# Reading a nanobody interface, mutation by mutation

The surface this nanobody covers is mostly helical, a patch of hydrophobic and polar side chains with loops at its edges. It belongs to the target, a peptidoglycan-associated protein from Alphaproteobacteria. The structures and binding outcomes here are all predictions, with no measurements behind them.

Target sequence: MVIGAVLLVSACAGKEEPVETTPAPAEEEQPAVEQAPTEGVQVEPEEVGPTPGSQEDLDQTAGALVYFGFDRYDLTADARSVLQSQARWIIDNNASVTIEGHCDERGTREYNLALGDRRATAVKNYLVALGVSASQIRTVSYGKERPAVSGSGESVWAQNRRGYTRVE

Starting nanobody: EVQVVESGGGLVQPGGSLRLSCAASGFTFSDEDVVLGWYRQAPGNQHERVAIIAGPGFTLYPDSVKGRFTISRDNAKNTGYLQMNSLKSEDTAVYYCAAIPGGYEWEKYWGQGTQVTVSS

The predicted pose of the binder on its target:
Amino acid sequence: MVIGAVLLVSACAGKEEPVETTPAPAEEEQPAVEQAPTEGVQVEPEEVGPTPGSQEDLDQTAGALVYFGFDRYDLTADARSVLQSQARWIIDNNASVTIEGHCDERGTREYNLALGDRRATAVKNYLVALGVSASQIRTVSYGKERPAVSGSGESVWAQNRRGYTRVE
Amino acid sequence: EVQVVESGGGLVQPGGSLRLSCAASGFTFSDEDVVLGWYRQAPGNQHERVAIIAGPGFTLYPDSVKGRFTISRDNAKNTGYLQMNSLKSEDTAVYYCAAIPGGYEWEKYWGQGTQVTVSS
């Protein structure tokens, strides 16, 4: 939505009285709702949440990432919890999504392409089990070609073993 | 060899209540990765999702039944339930249970259905 024209008027005094002692409670500027003012003098900061149905909305409402153990594509309890929130969000917004499967660096490119596909498919199958229509979900595997974090060692690899839900 | 069997259907007057059961075998409800669902099909229509339960905190209902139907499960008995209150004639359908054991494939296993008829 667009914001209708915002008539942001500063708190200018409509009357000029050069008064040295305007002790008005100029204590601190408290946030306040800006209305036509004769209304308050405060500028309301923009309070826009993410656009409904957008990637940012999904990220904030449910989270877009789930993670996997080494060489595995079964869903963990944490992954299932995130995907439950995603499923509700996808249904409520009638959204279409692509699930990206990703791996850490270990193993061949070909092996990891297949593993990423299994990860994305496992996510899709669970979302469908939770009531999302299969037609709302596509899958793709990037294998190990798109690391989220560069480097080696478990702290890096754990962040790369992931399924990412991208809003189309 | 996963199987589910529905029971509890029958004839009931508008405004009445029924409780359907979905007894599962071939796997256990010992963890929280099992998904259970209830679906219904009236003559001439496709299956309609009526309720999903995936864990203690996840249930899903379409607006047509929200507030009137409640899905639940008893893991010790390997059984899911659908409590249907304030039944209306448009709830008349064959009701199917689907069980989805955890694992890699999330395969859905359907029962044979139980008839619910809401009629004066």
């Amino acid at each position: 939505m667009v914001i209708g024209a915002v008539l942001l008027v500063s708190a200018c005094a409509g009357k000029e009285e050069p008064v040295e002692t305007t002790p008005a409670p100029a204590e601190e500027e408290q946030p306040a709702v800006e209305q036509a003012p004769t209304e308050g003098v405060q500028v309301e900061p923009e309070e826009v949440g993410p656009t409904p149905g957008s990637q940012e909305d999904l990220d904030q409402t449910a989270g877009a990432l789930v993670y996997f153990g080494f060489d595995r594509y079964d869903l963990t309890a944490d992954a299932r919890s995130v995907l439950q929130s995603q499923a509700r969000w996808i249904i409520d917004n009638n959204a279409s999504v692509t699930i990206e499967g990703h791996c850490d660096e270990r193993g061949t490119r070909e092996y990891n392409l297949a593993l990423g596909d299994r990860r994305a498919t496992a996510v899709k199958n669970y979302l469908v089990a939770l009531g999302v229509s299969a037609s709302q979900i596509r899958t793709v595997s990037y294998g190990k070609e798109r690391p989220a974090v560069s480097g080696s060692g478990e702290s890096v690899w754990a962040q790369n073993r992931r399924g990412y839900t991208r809003v189309e | 060899e996963v199987q589910v069997v529905e029971s509890g259907g029958g004839l009931v007057q508008p405004g009445g209540s029924l409780r359907l059961s979905c007894a599962a075998s071939g796997f256990t409800f010992s963890d929280e990765d099992v998904v259970l669902g209830w679906y219904r099909q009236a003559p001439g229509n496709q299956h309609e999702r009526v309720a999903i339960i995936a864990g203690p905190g996840f249930t899903l209902y379409p607006d047509s039944v929200k507030g009137r139907f409640t899905i639940s499960r008893d893991n010790a008995k390997n059984t899911g339930y659908l409590q249907m209150n304030s039944l209306k004639s448009e709830d008349t359908a064959v009701y199917y249970c689907a069980a989805i054991p955890g694992g890699y494939e999330w395969e859905k296993y359907w029962g044979q259905g139980t008839q619910v008829t809401v009629s004066s």

Each design is compared with the template, the best design so far. Numbering runs sequentially along each chain, without an antibody scheme. Residues belong to the binder unless marked as the target's.

## 1. F58L and E105K

How do F58L and E105K affect binding?

Result: Predicted binding is severely impaired.

In the template, F58 in CDR2 rests against target Q84, R88 and L130, while E105 in CDR3 makes no steady contact. The variant cannot be placed reliably. Losing the broad aromatic ring is a plausible cause, though the charge reversal may contribute.

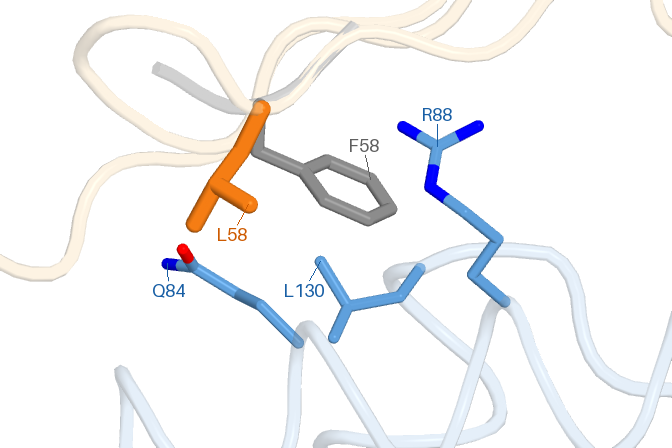
F58L overlaid on the template's pose near target Q84, R88 and L130, with the old side chain gray, the new one orange and target residues blue. The close-ups each come from a single predicted structure, whose polar contacts are dashed; some don't hold up in repeat predictions, and the text doesn't count them.

## 2. A54F and W106R

Would A54F and W106R compromise the binder's hold?

Result: Yes, the predicted hold is far weaker.

A54 in CDR2 only grazes the target, while W106 in CDR3 lies against target L75, R80, N125 and Y126. No dependable pose emerges. Phenylalanine could crowd the interface, or the new arginine could repel target R80.

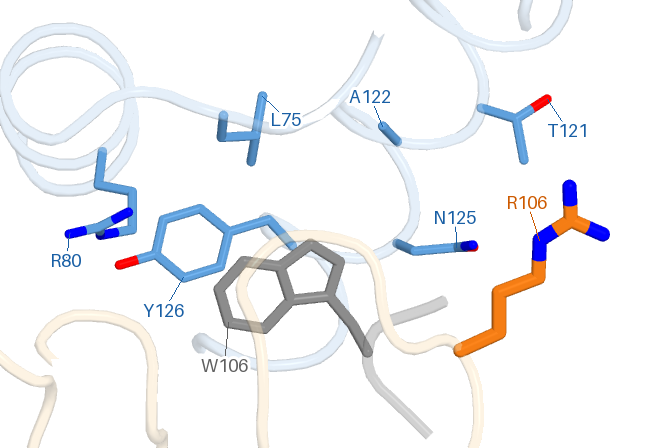
W106R overlaid on the template's pose near target L75, R80, N125 and Y126.

## 3. D33Y and Y104E

Which way does binding move with D33Y and Y104E?

Result: Computed binding stays about level.

Tyrosine at CDR1 position 33 touches target R80, as aspartate does. In CDR3, Y104E gives up contact with target Y73 and D74. Those contacts may be worth little in this template, or the mutations may offset each other.

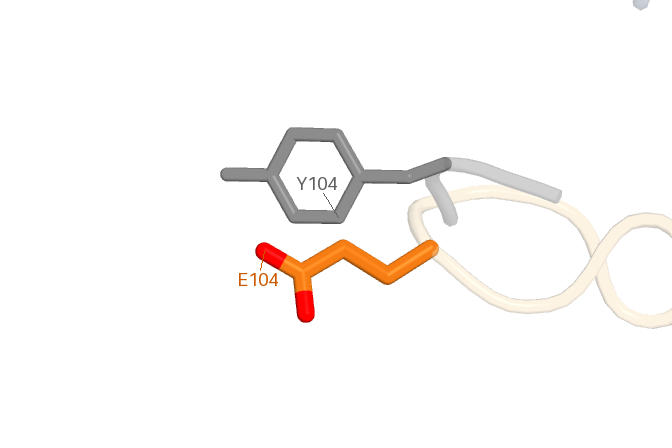
Y104E, with the template overlaid on the new pose.

## 4. I52H and F58T

Should I52H and F58T go into affinity maturation?

Result: No; together they are predicted to undermine binding badly.

Both original CDR2 residues touch target L130, and the variant has no trustworthy pose. More polar side chains probably suit that leucine poorly, although the blame cannot be divided.

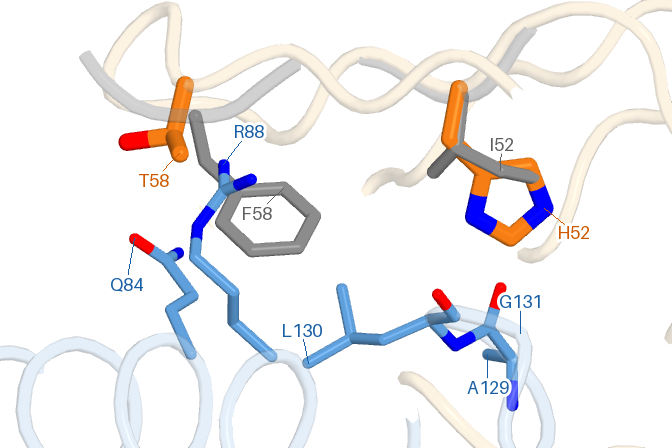
F58T and I52H overlaid on the template's pose near target Q84, R88 and L130.

## 5. V35M, F58Q and Y104L

What do V35M, F58Q and Y104L do to binding?

Result: Modelled binding is greatly impaired.

The design lengthens CDR1 residue 35 beside target A129 and L130 and removes the contacting rings at 58 and 104. Its position on the target is uncertain, so crowding and lost aromatic surface both remain possible explanations.

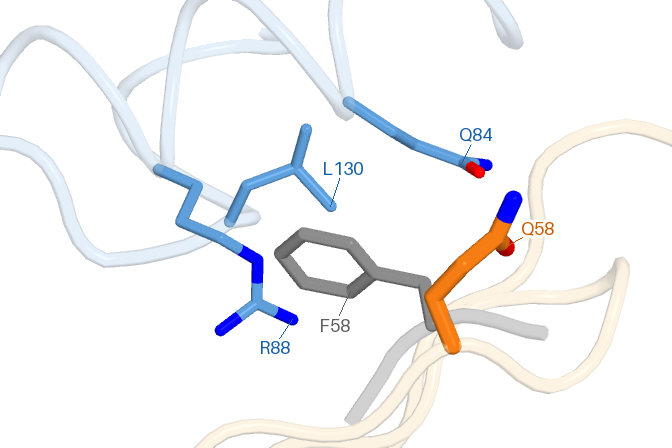
F58Q overlaid on the template's pose near target Q84, R88 and L130.

## 6. A54V and F58M

Are A54V and F58M likely to loosen the grip?

Result: Yes, a much looser grip is predicted.

Both replacements are hydrophobic, yet no convincing pose results. Flexible methionine may be a poor substitute for a flat ring, or valine may be too bulky where A54 brushes target Q84, Y126 and L130.

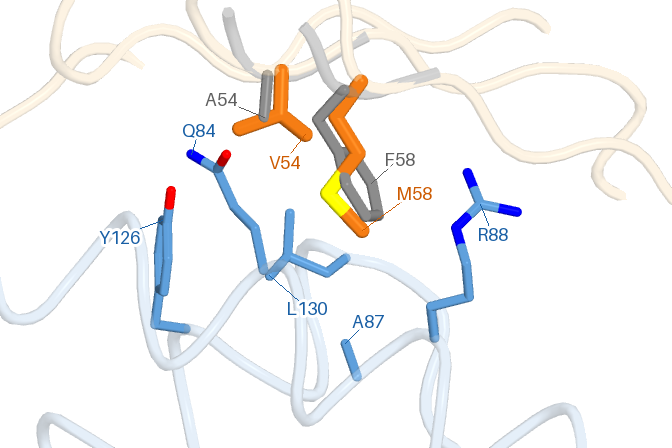
F58M and A54V with target Q84, R88, Y126 and L130.

## 7. V35I

In which direction, if any, does V35I shift binding?

Result: There is no clear predicted shift.

Isoleucine keeps valine's contacts with target A129 and L130 and also reaches target Y126. The extra carbon seems to fit without adding much. The starting design remains the template.

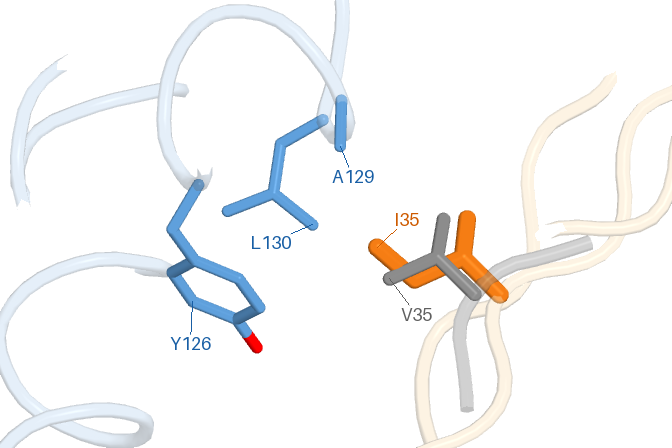
V35I with target Y126, A129 and L130.

## 8. I100F

Does I100F belong in a maturation round?

Result: Yes; it is predicted to boost binding.

This CDR3 position touches target A129 before and after, while W106 loses contact with target L75. The contacts do not explain the gain. This design becomes the template.

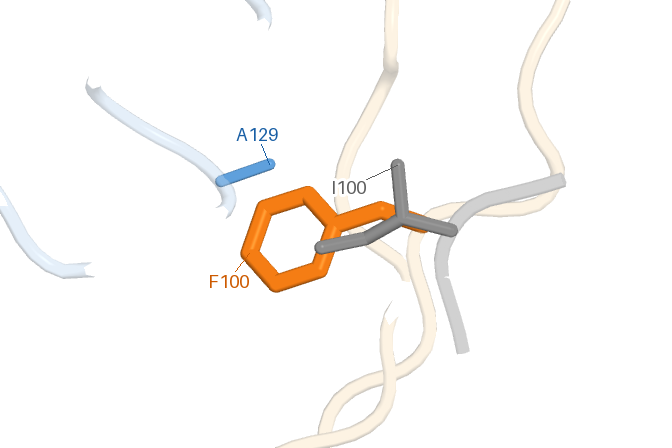
I100F with target A129.

## 9. F58V, F100I and Y104W

How does binding fare with F58V, F100I and Y104W?

Result: It is predicted to be far weaker.

The design shrinks F58 beside target Q84 and L130, undoes I100F, and enlarges the ring next to target Y73 and D74. It cannot be positioned with confidence. Replacing F58 is a recurring suspect, but all three mutations could contribute.

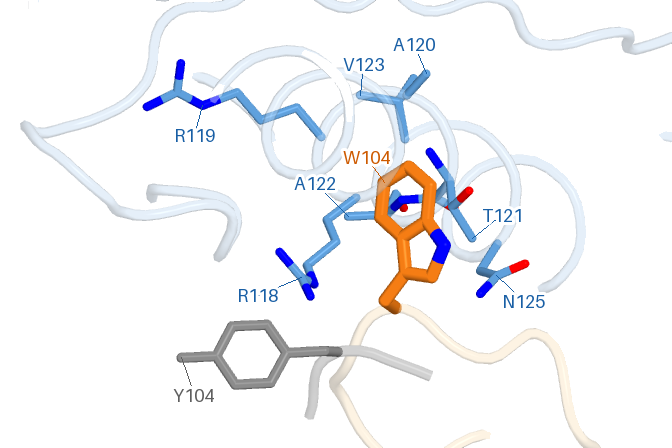
Y104W overlaid on the template's pose near target R118, T121, A122 and N125.

## 10. E32D and W106F

Would E32D and W106F weaken the hold?

Result: Unlikely; the modelled hold is about the same.

In CDR1, the shorter D32 loses the salt bridge to target R80 but keeps its backbone hydrogen bond there. Residue 106 trades target R80 and Y126 for Y73 and A122, retaining N125. Meanwhile, D33 settles against target R80 and F100 against target N125 and Y126, which may compensate.

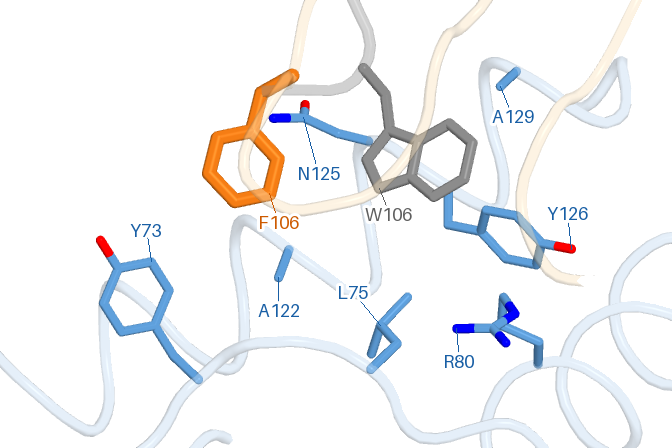
W106F with target Y73, R80, A122, N125 and Y126.

## 11. A54D, F58Y and L60D

Where do A54D, F58Y and L60D take binding?

Result: Downward; predicted binding deteriorates.

The binder adopts a different pose, with D54 forming a salt bridge to target R80 and a hydrogen bond to target Y126. However, Y58 keeps target Q84 while losing L130, and D60 gives up leucine's contacts with target R88 and I91. The new polar bonds apparently cannot repay CDR2's lost hydrophobic contact.

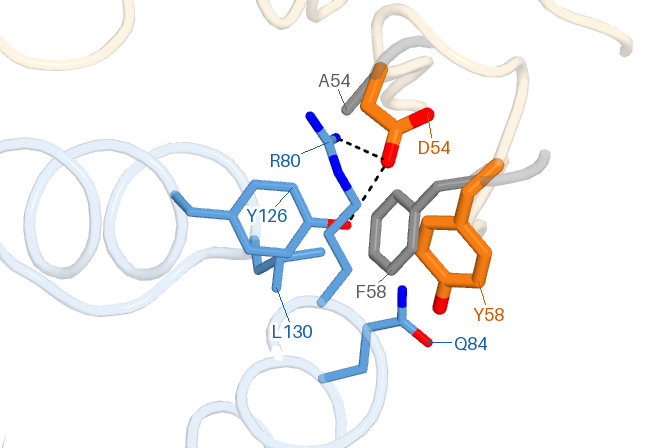
F58Y and A54D near target R80, Q84, Y126 and L130, with the template overlaid on the new pose.

## 12. F58W, L60P and W106L

Are F58W, L60P and W106L worth carrying forward?

Result: No; they are expected to weaken binding.

W58 still meets target Q84 and L130, and L106 touches target Y73 and A122, with a backbone hydrogen bond to target N125. But P60 loses target R88 and I91, and the hydrogen bonds from T59 to target R88 and framework R49 to target G131 disappear. Proline may distort CDR2, outweighing contacts gained in CDR3.

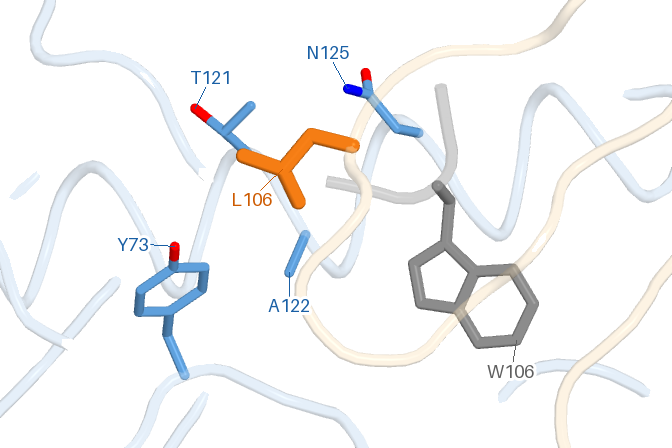
W106L near target Y73, T121, A122 and N125, with the template overlaid on the new pose.

## 13. W106I

What is the binding outcome of W106I?

Result: Predicted binding is essentially unchanged.

Tryptophan's packing against target R80, N125 and Y126 gives way to a backbone hydrogen bond with that asparagine. The pose shifts, F100 reaches target N125 and Y126, and Y104 hydrogen-bonds to target D74. CDR3 seems able to redistribute its contacts. Design 8 stays the template.

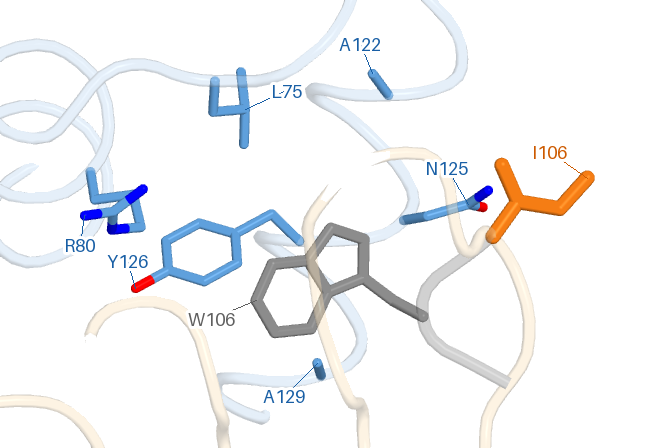
W106I with target R80, N125 and Y126.

## 14. V35I and P56N

Would V35I and P56N compromise the grip?

Result: Unlikely; the grip is predicted to tighten.

In CDR2, N56 hydrogen-bonds to target Q84, where proline has no steady contact. I35 adds target Y126 and W106 adds target A129, though E32 loses its backbone hydrogen bond to target R80. Since V35I alone is neutral in the starting design, P56N is the likelier contributor, but it is not tested alone. Both mutations join the template.

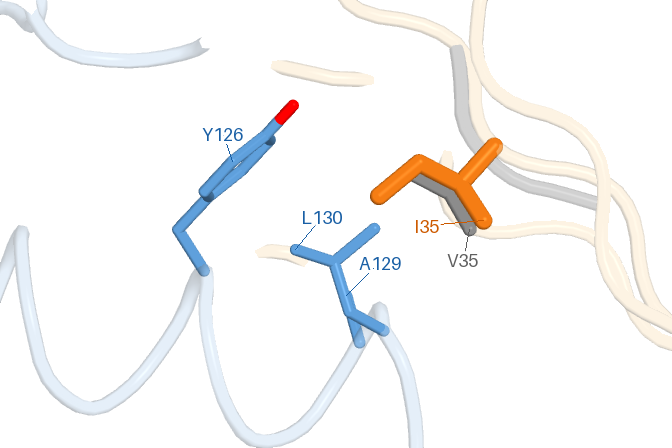
V35I with target Y126, A129 and L130.

## 15. D33L, F100I and P101I

Which direction does binding take with D33L, F100I and P101I?

Result: Upward; computed binding improves.

L33 swaps a salt bridge with target R80 for packing, plausibly along the arginine's hydrocarbon stem. I100 only skims target A129, and position 101 has no steady contact either way. Elsewhere, I35 loses target Y126, while Y104 leaves target D74 and gains target R118, T121 and A122. Removing proline may let CDR3 settle against that helix, but no mutation is isolated. All three are carried forward.

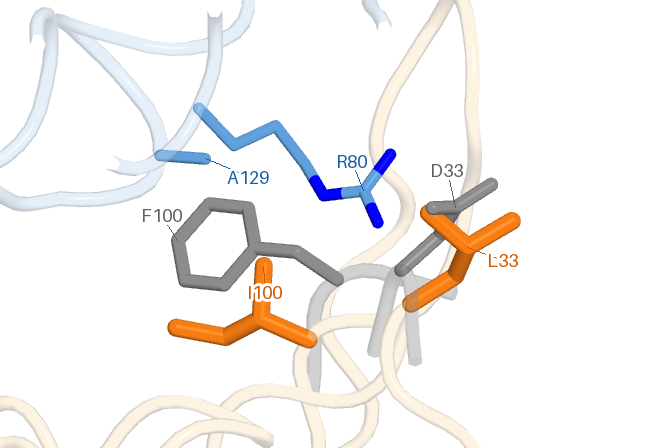
D33L and F100I with target R80 and A129.

## 16. Y104F

Should Y104F go into affinity maturation?

Result: It is optional; predicted binding seems unaffected.

Phenylalanine keeps the contacts with target Y73, R118, T121 and A122, plus the backbone hydrogen bond to target N125. The hydroxyl appears dispensable, and the template stays as it is.

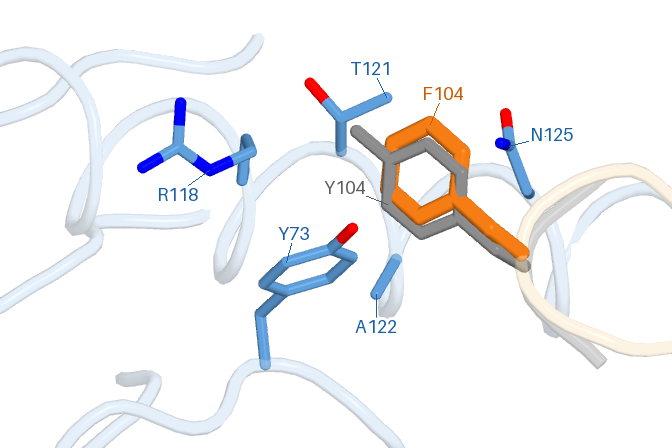
Y104F with target Y73, R118, T121, A122 and N125.

## What this target wants

Design 15 is the overall best, with far better predicted binding than the start and a confidently modelled interface. It carries D33L, V35I, P56N and P101I, with position 100 back to isoleucine.

Final nanobody: EVQVVESGGGLVQPGGSLRLSCAASGFTFSDELVILGWYRQAPGNQHERVAIIAGNGFTLYPDSVKGRFTISRDNAKNTGYLQMNSLKSEDTAVYYCAAIIGGYEWEKYWGQGTQVTVSS

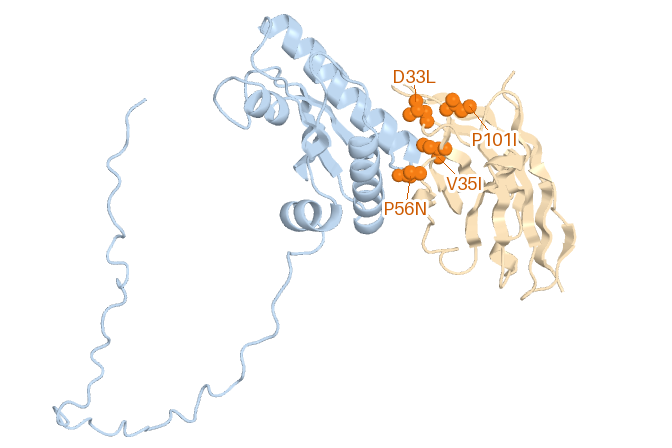
The final complex, with the target pale blue, the binder pale orange and side chains that differ from the start as orange spheres.

In CDR2, the predictions favor phenylalanine at 58 against target Q84 and R88, leucine at 60 beside target R88, and a hydrogen-bonding asparagine at 56 facing target Q84. The T59 backbone also bonds to target R88. In CDR1, the favored design meets target R80 with acidic E32 and hydrophobic L33, and target A129 with a branched hydrophobic residue at 35.

In CDR3, either tyrosine or phenylalanine at 104 suits the surface around target Y73, R118, T121 and A122. W106 covers target N125, Y126 and A129, though an earlier template tolerates phenylalanine or isoleucine there.

The predictions argue most consistently against replacing F58: every such design fares worse, and the aromatic replacements less severely. They also disfavor aspartate or proline at 60 and arginine at 106. Each warning comes from combined mutations, so treat it as an inference.